Mutating a nanobody against a HicA-family protein

The target was a protein from a Synergistaceae bacterium, annotated as an addiction module toxin of the HicA family. The sequence used may be only one domain of it.

Target sequence: MKSSEIIKILESDGWYWVNTVGSHHHFKHPTKPGRRRLHMEKDIRIYPALLSEDGKYVCVRFPDLPGCNTFGEDYADAIASAKDALGGHLLCMEEDNDPIPSPTPVNKLQPEEDEIAVLIDVRMDILREEERKKSVSKNVTIPAWLNKMAMEHKINFSSALQETLRDRLGV

The site covered strand residues Y57 and N69 to G72, a helical face made of A76, D77, A80, S81, D84 and A85, and loop residues K56, E73, D74, K134, V136 and S137. It thus placed an exposed aromatic ring, F71, near a row of acidic side chains.

The binder was a 114-residue nanobody (VHH), with the starting sequence: DVQLQESGGGLVQAGGSLRLSCAASGSISSFNKMGWWRQAPGKEREFVARILNSGNTRLADSVKGRFTISIDSAENTLALQMNRLKPEDTAVYYCFAFSSGLYWGQGTQVTVSS

Predicted starting complex, target first:
Amino acid sequence: MKSSEIIKILESDGWYWVNTVGSHHHFKHPTKPGRRRLHMEKDIRIYPALLSEDGKYVCVRFPDLPGCNTFGEDYADAIASAKDALGGHLLCMEEDNDPIPSPTPVNKLQPEEDEIAVLIDVRMDILREEERKKSVSKNVTIPAWLNKMAMEHKINFSSALQETLRDRLGV
Amino acid sequence: DVQLQESGGGLVQAGGSLRLSCAASGSISSFNKMGWWRQAPGKEREFVARILNSGNTRLADSVKGRFTISIDSAENTLALQMNRLKPEDTAVYYCFAFSSGLYWGQGTQVTVSS
């Protein structure tokens, strides 16, 4: 049974994520005692990036991943931006079922004269979990009197909406 | 195609606060990077802050501890909270966003009087 299937079962029974310590995800239930814990397999991906200076900026490209580009205000920022871009690009490819190229070994790269190679790593296991829990914004309209009362009682609109949707969907 | 519009600028006394907002014509989640640069009269444009799609932030040393950059998902805006403002913070503040290209707003004036 895959970890994603186990998570779906826990959540269908009302368990919710509370924190992650190392590779263990901890879940609680509003009415059941105790805590559930799930060990997630690490999925570390490493791709070479080629960095070059362009005026005040440091540009980043991934030779194995066409269209995966970013930049930074300096090298440190470029590396941080590269990790974010790599993770997002790979996650999108997985979601689209696109074949993901294997990384080219650093010693087989052919950098341009002004490029330096840097290895960039990402934790795809963590990124999948963050994407699954990602909130989306919804624009809604409610009567003015109801809005005023809710604000006076300091109601958390997101929590209230989520509780109602879960109840109606039976999850 | 992408249009960015800053708001929230104005005149403020030293030590005061302002909150800048940047609205985008499309979903803010579509950008890999967003942030703020500023330009004081007679000076080059300088980096202020940026936020990545992951939520990772970076601020210039001159504003660390005083400014906070964030995404307001409910309003679909980028925000810059500026506290303990100094006269040296006087500048036109430009919002930027990056995805396949780099886009800039028209700027909003912030003036900090002593």

Numbering runs sequentially along each chain and follows no antibody scheme. All structures and outcomes here were computed, and none was measured at the bench. Every mutation was in the binder, and each variant was built on and compared with the incumbent, the best design up to that point.

1. The first variant changed R to H at position 58 in CDR2. The arginine had formed a salt bridge with target D74 and rested against target D77. The prediction was that this mutation may render the binder far less potent at binding the target than the incumbent. No reliable bound structure emerged. Histidine is shorter and mostly uncharged at neutral pH, so it probably could not replace arginine at this acidic edge. The starting design was retained.

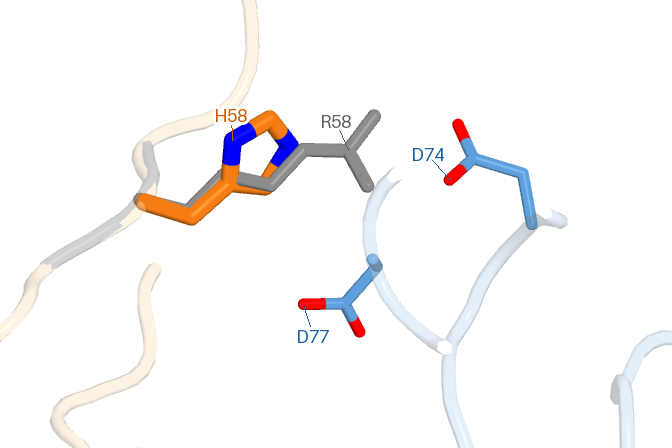
R to H at position 58, laid onto the earlier design's pose near target D74 and D77, with the old side chain gray, the new one orange and target residues blue. The close-ups each come from a single predicted structure, whose polar contacts are dashed; the text goes by what most predictions agree on, which may be fewer bonds.

2. This variant combined R to K at position 50 and S to N at position 54, both in CDR2, with F to W at position 98 in CDR3. Binder R50 had paired with target D77, S54 had hydrogen-bonded to target D84 through backbone and side chain, and F98 had lain across target N69, T70 and F71. Relative to the incumbent, the set seemed to strongly disfavor complex formation in the model. The binder could not be placed with confidence. Each swap was chemically conservative but altered reach or bulk, and their effects could not be separated. None was kept.

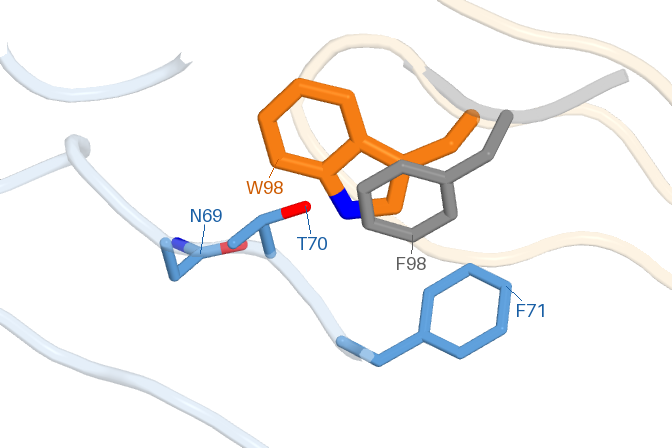
F to W at position 98, with target N69, T70 and F71.

3. The mutations were N to D at position 32 in CDR1, S to G at position 54, and L to R at position 102 in CDR3. Binder N32 had only grazed target N69 and D84, S54 had bonded to D84, and L102 had leaned on target F71. This binder was predicted to underperform the incumbent by a wide margin, and its placement was uncertain. A new carboxylate near D84 may have been repelled, or the loss of leucine's nonpolar contact may have mattered, but no mutation was isolated. The starting design remained the incumbent.

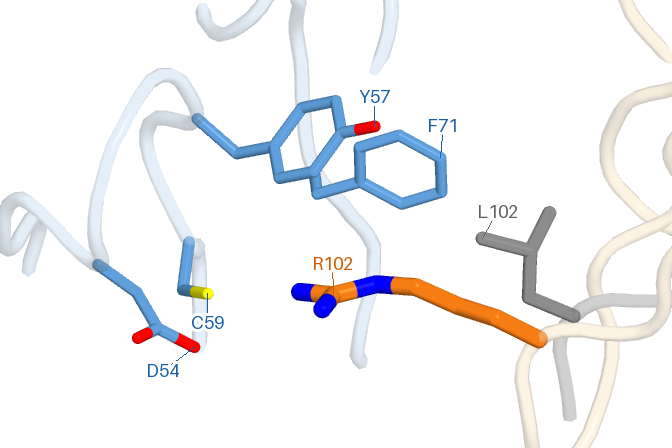
L to R at position 102, with target D54, Y57, C59 and F71.

4. Here K went to R at position 33 in CDR1. The lysine had lain against target F71, hydrogen-bonded to its backbone and to target S81, and formed salt bridges with target E73 and D77. Given this mutation, the model expected improved binding. Arginine kept the same partners, although a salt bridge between binder framework residue E44 and target K56 disappeared. The contacts alone did not explain the gain, but a flat guanidinium group plausibly suited a spot bounded by an aromatic ring and carboxylates. This variant became the incumbent.

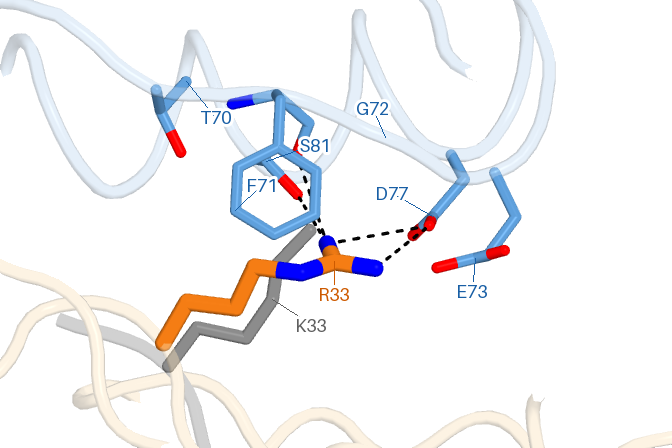
K to R at position 33, with target T70, F71, G72, E73, D77 and S81.

5. The same site was changed again, R to P at position 33, replacing the arginine that linked target F71, E73, D77 and S81. What this produced was weaker predicted binding. Proline still touched F71 but made none of the polar contacts. Elsewhere, binder N32 bonded to target D84, binder R58 paired with D77, and the E44 bridge to target K56 returned. These gains apparently did not make up for the missing charge and hydrogen bond donors, and R33 stayed.

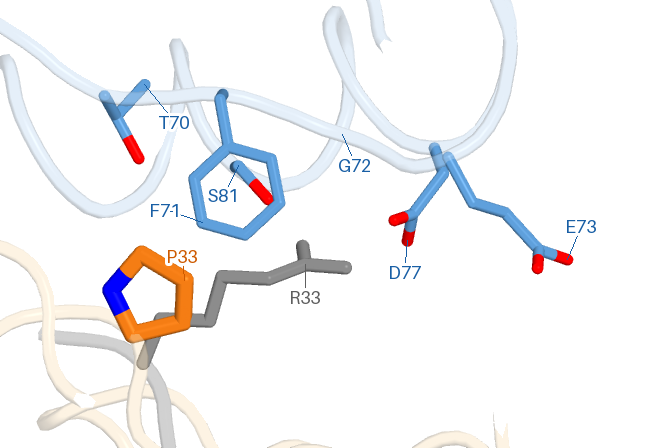
R to P at position 33, with target T70, F71, G72, E73, D77 and S81.

6. Next came N to D at position 53 in CDR2, where the asparagine had made only glancing contact with target D84 and K134. In the model's view, this may leave the binder much less potent than the incumbent. No dependable complex was obtained. Because the two side chains are almost the same shape, charge was a likely cause, with repulsion from D84 outweighing any attraction to K134. The mutation was dropped.

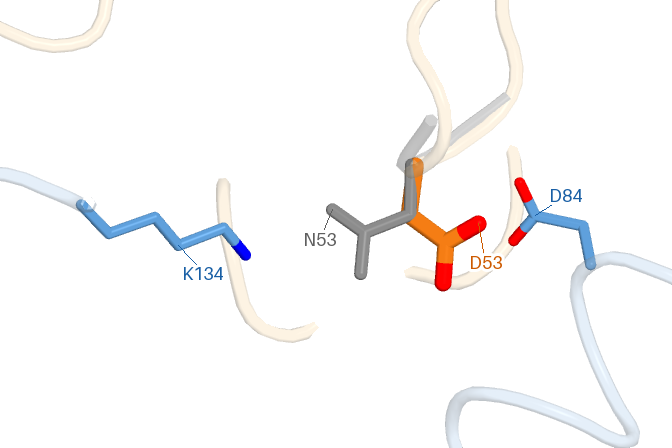
N to D at position 53, laid onto the earlier design's pose, with target D84 and K134.

7. The variant carried L to K at position 52 in CDR2. The leucine had sat against the target helix at S81 and D84. Relative to the incumbent, lysine seemed to make predicted complex formation far less favorable, and the model settled on no trustworthy pose. Although D84 was close, this position probably needed a compact nonpolar side chain to cover the helix, where partly burying a charge would be costly. L52 was retained.

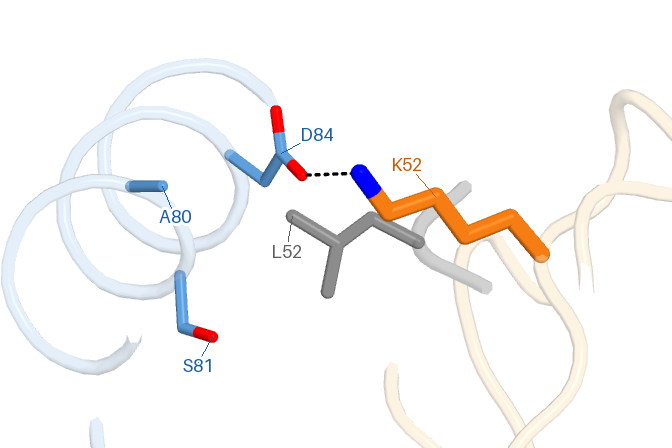
L to K at position 52, with target A80, S81 and D84.

8. Three mutations came together: R to V at position 33, S to P at position 54, and F to H at position 98. Binder R33 had engaged target F71, E73, D77 and S81, S54 had bonded to target D84, and F98 had covered target N69 to F71. The resulting binder was predicted to fall far behind the incumbent, with no convincing docked structure. Valine cannot form salt bridges, proline lacks a backbone NH, and histidine is more polar than phenylalanine. Any of these could have contributed, and all were discarded.

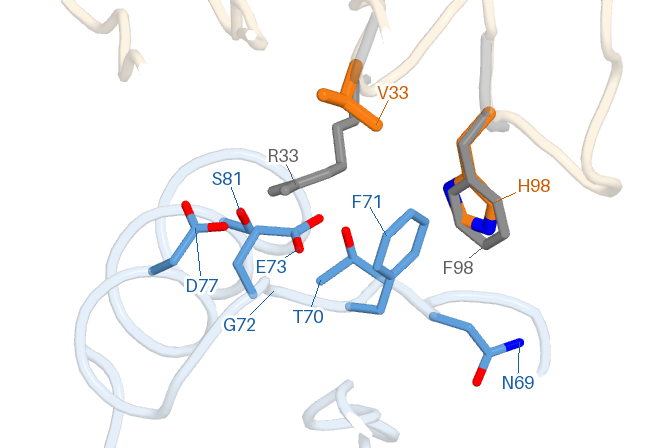
R to V at position 33 and F to H at position 98, laid onto the earlier design's pose, with target N69 to E73, D77 and S81.

9. This variant had R to S at position 50, F to L at position 96 in CDR3, and F to R at position 98. Binder R50 had paired with target D77, F96 had just brushed target F71, and F98 had lain over target N69 to F71. Given these changes, the model expected diminished binding. S50 made no lasting contact, L96 met F71, and R98 stretched along the strand, adding target C59 and backbone hydrogen bonds to target V60 and T70. Binder W37 bonded to target Y57, L102 touched that tyrosine, and R58 paired with D77. However, binder R33 lost target E73 and S81, and L52 also left S81. The new strand contacts may have come at the expense of the hold on the helix and acidic patch. The incumbent was unchanged.

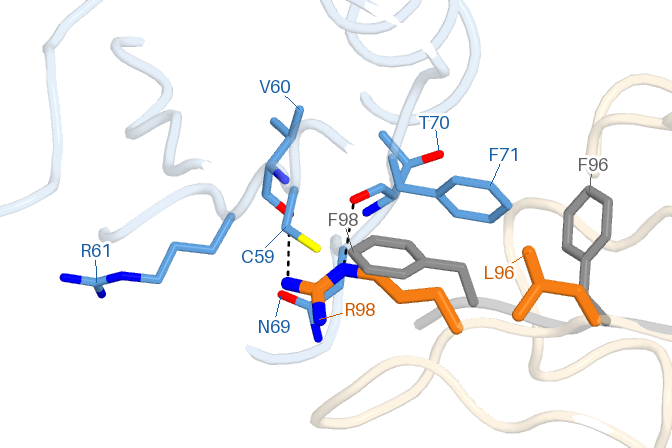
F to R at position 98 and F to L at position 96, with the old binder laid onto the new pose beside target C59, V60, R61, N69, T70 and F71.

10. The single mutation was F to H at position 96, whose phenylalanine had been at the fringe of target F71. The predicted result was weaker binding. Histidine made fuller contact with F71 and binder R58 gained a salt bridge to target D77, but binder framework residue W37 lost its contact with target Y57. The more polar ring may have unsettled the hydrophobic packing in this area. F96 stayed.

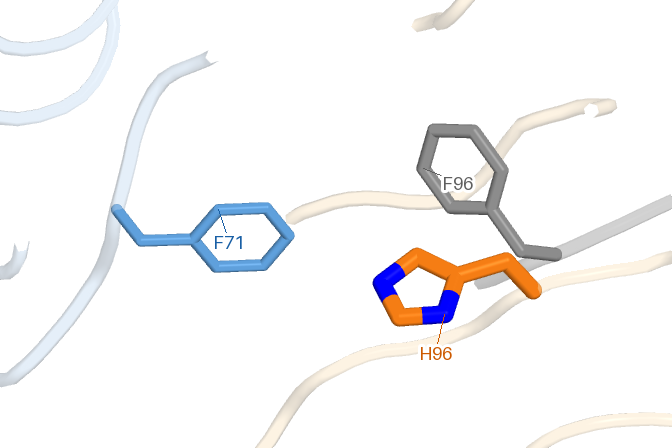
F to H at position 96, with target F71.

11. This variant changed N to H at position 32. The asparagine had been only loosely in touch with target N69, T70, D84 and A85. According to the model, histidine may render the binder more potent than the incumbent. It hydrogen-bonded to T70 and D84 and rested on A85, while the bridge from binder E44 to target K56 reappeared. The larger ring, able to donate and accept hydrogen bonds, seemed to span the gap between strand and helix. H32 joined R33 in the new incumbent.

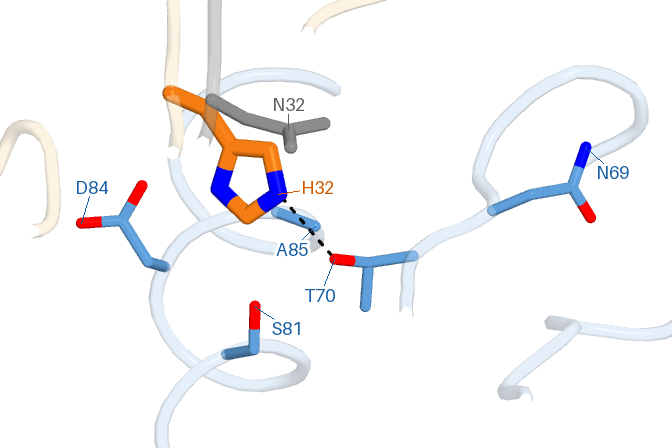
N to H at position 32, with target N69, T70, S81, D84 and A85.

12. CDR2 received R to I at position 50, L to P at position 52, and R to Y at position 58. Binder R50 had paired with target D77, L52 had covered target A80, S81 and D84, and R58 had paired with target D74 and touched D77. Relative to the incumbent, the combination seemed to heavily disfavor the modelled complex, and no credible pose was found. Removing positive charges opposite the aspartates was a plausible cause, as was distortion by proline, though neither was tested alone here. The mutations were not carried forward.

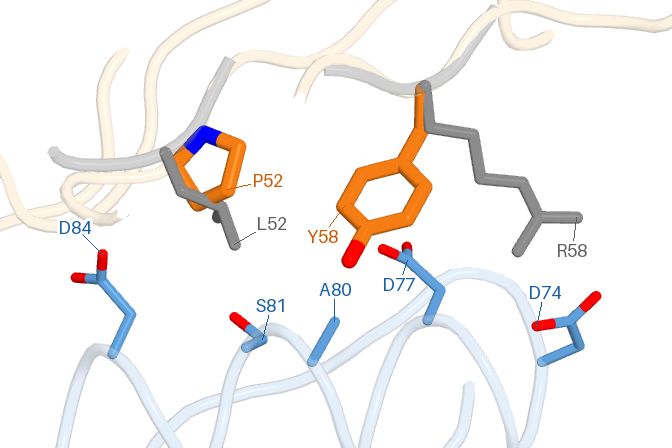
R to Y at position 58 and L to P at position 52, laid onto the earlier design's pose, with target D74, D77, A80, S81 and D84.

13. The mutations were F to L at position 31 in CDR1, S to G at position 54, and T to I at position 57 in CDR2. Binder F31 and T57 had no persistent target contact, while S54 had bonded to target D84 through backbone and side chain. This binder was predicted to outbind the incumbent. L31 and I57 also stayed off the target, G54 kept the backbone bond to D84, and binder H32 gained a hydrogen bond to target S81. The loops may have settled differently, but no single mutation could be credited. The serine hydroxyl appeared dispensable here, suggesting that variant 3 had suffered from its other mutations. All three changes entered the incumbent.

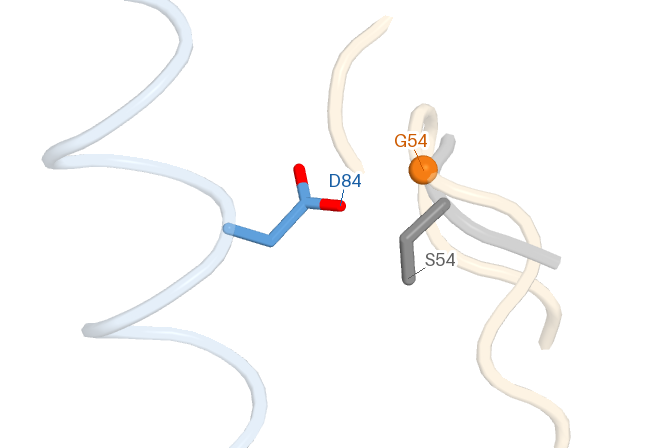
S to G at position 54, with target D84.

14. Here F went to T at position 98, replacing the ring that lay over target N69, T70 and F71. Given this mutation, the model expected greatly diminished binding, and it could not position the binder reliably. A small polar side chain presumably left the strand surface uncovered. With nothing else changed, this was the clearest evidence for the importance of F98, which was retained.

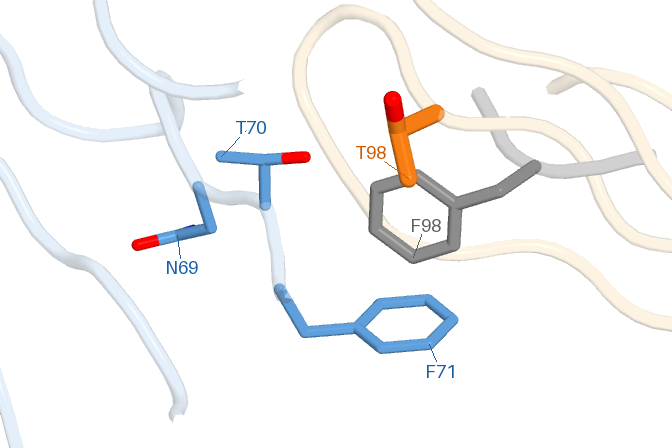
F to T at position 98, with target N69, T70 and F71.

15. This variant combined H to Q at position 32, R to K at position 33, and G to S at position 54. Binder H32 had engaged target T70, S81, D84 and A85, R33 had held target F71, E73 and D77, and G54 had bonded to D84 through its backbone. What the set produced was weaker binding in the prediction. Q32 bonded to T70 and the target N69 backbone but left the helix. K33 kept F71 and bonded to S81, yet lacked the salt bridges lysine had made in the starting design. S54 restored the side-chain bond to D84, binder W37 gained target K56 and E73, and binder R58 paired with E73. Meanwhile, binder L52 lost S81 and binder S73 lost its backbone bond to target S137. A looser hold on the helix was a likely explanation, though the mutations were not separated. The incumbent stood.

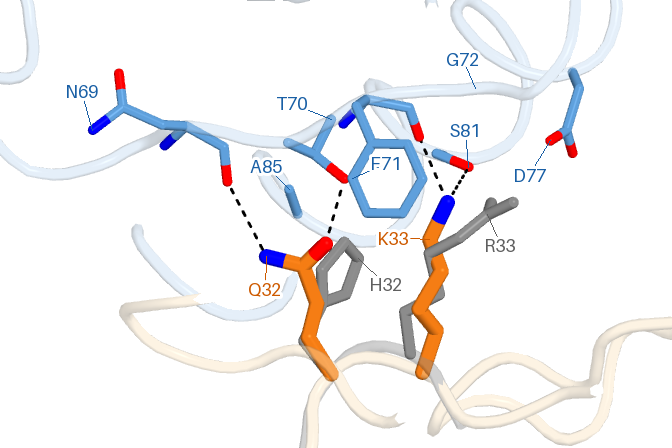
R to K at position 33 and H to Q at position 32, with target N69 to G72, D77, S81 and A85.

The best design overall was variant 13, which differed from the start by L31, H32, R33, G54 and I57. It was predicted to bind far better than the starting nanobody, with a confidently modelled interface.

Final sequence: DVQLQESGGGLVQAGGSLRLSCAASGSISSLHRMGWWRQAPGKEREFVARILNGGNIRLADSVKGRFTISIDSAENTLALQMNRLKPEDTAVYYCFAFSSGLYWGQGTQVTVSS

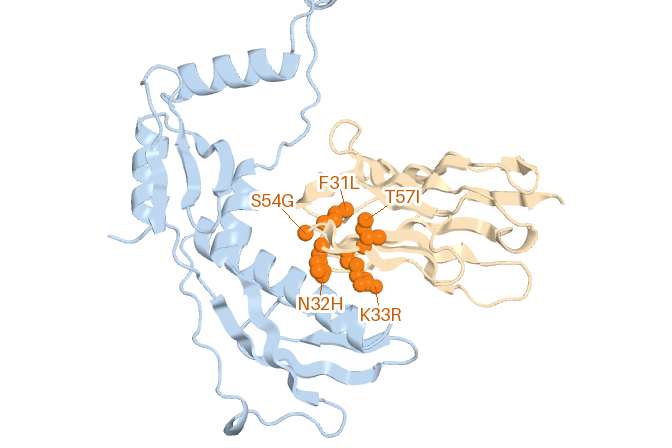
The whole final complex, with the target pale blue, the binder pale orange and side chains that differ from the start shown as orange spheres.

For this target, the predictions favored long, positively charged side chains facing the acidic patch: binder R33 against target E73, D77 and the F71 ring, binder R50 against D77, and binder R58 against target D74. They favored histidine at binder position 32 to link target T70 with the helix, leucine at 52 to cover target A80, S81 and D84, and phenylalanine at 98 over target N69 to F71. At binder position 54, glycine sufficed to keep the backbone bond to D84. Around this core, binder W37 and F47 rested on target Y57 and E73 respectively, binder N53 bonded to target K134, and the backbone of binder S73 and A74 bonded to target S137.

The predictions argued against an acidic residue at binder position 53 near target D84, lysine at 52, proline at 33, histidine at 58 or 96, and threonine at 98. New contacts alone were a poor guide, since several variants gained them at the edges while losing central ones and were predicted to bind more weakly.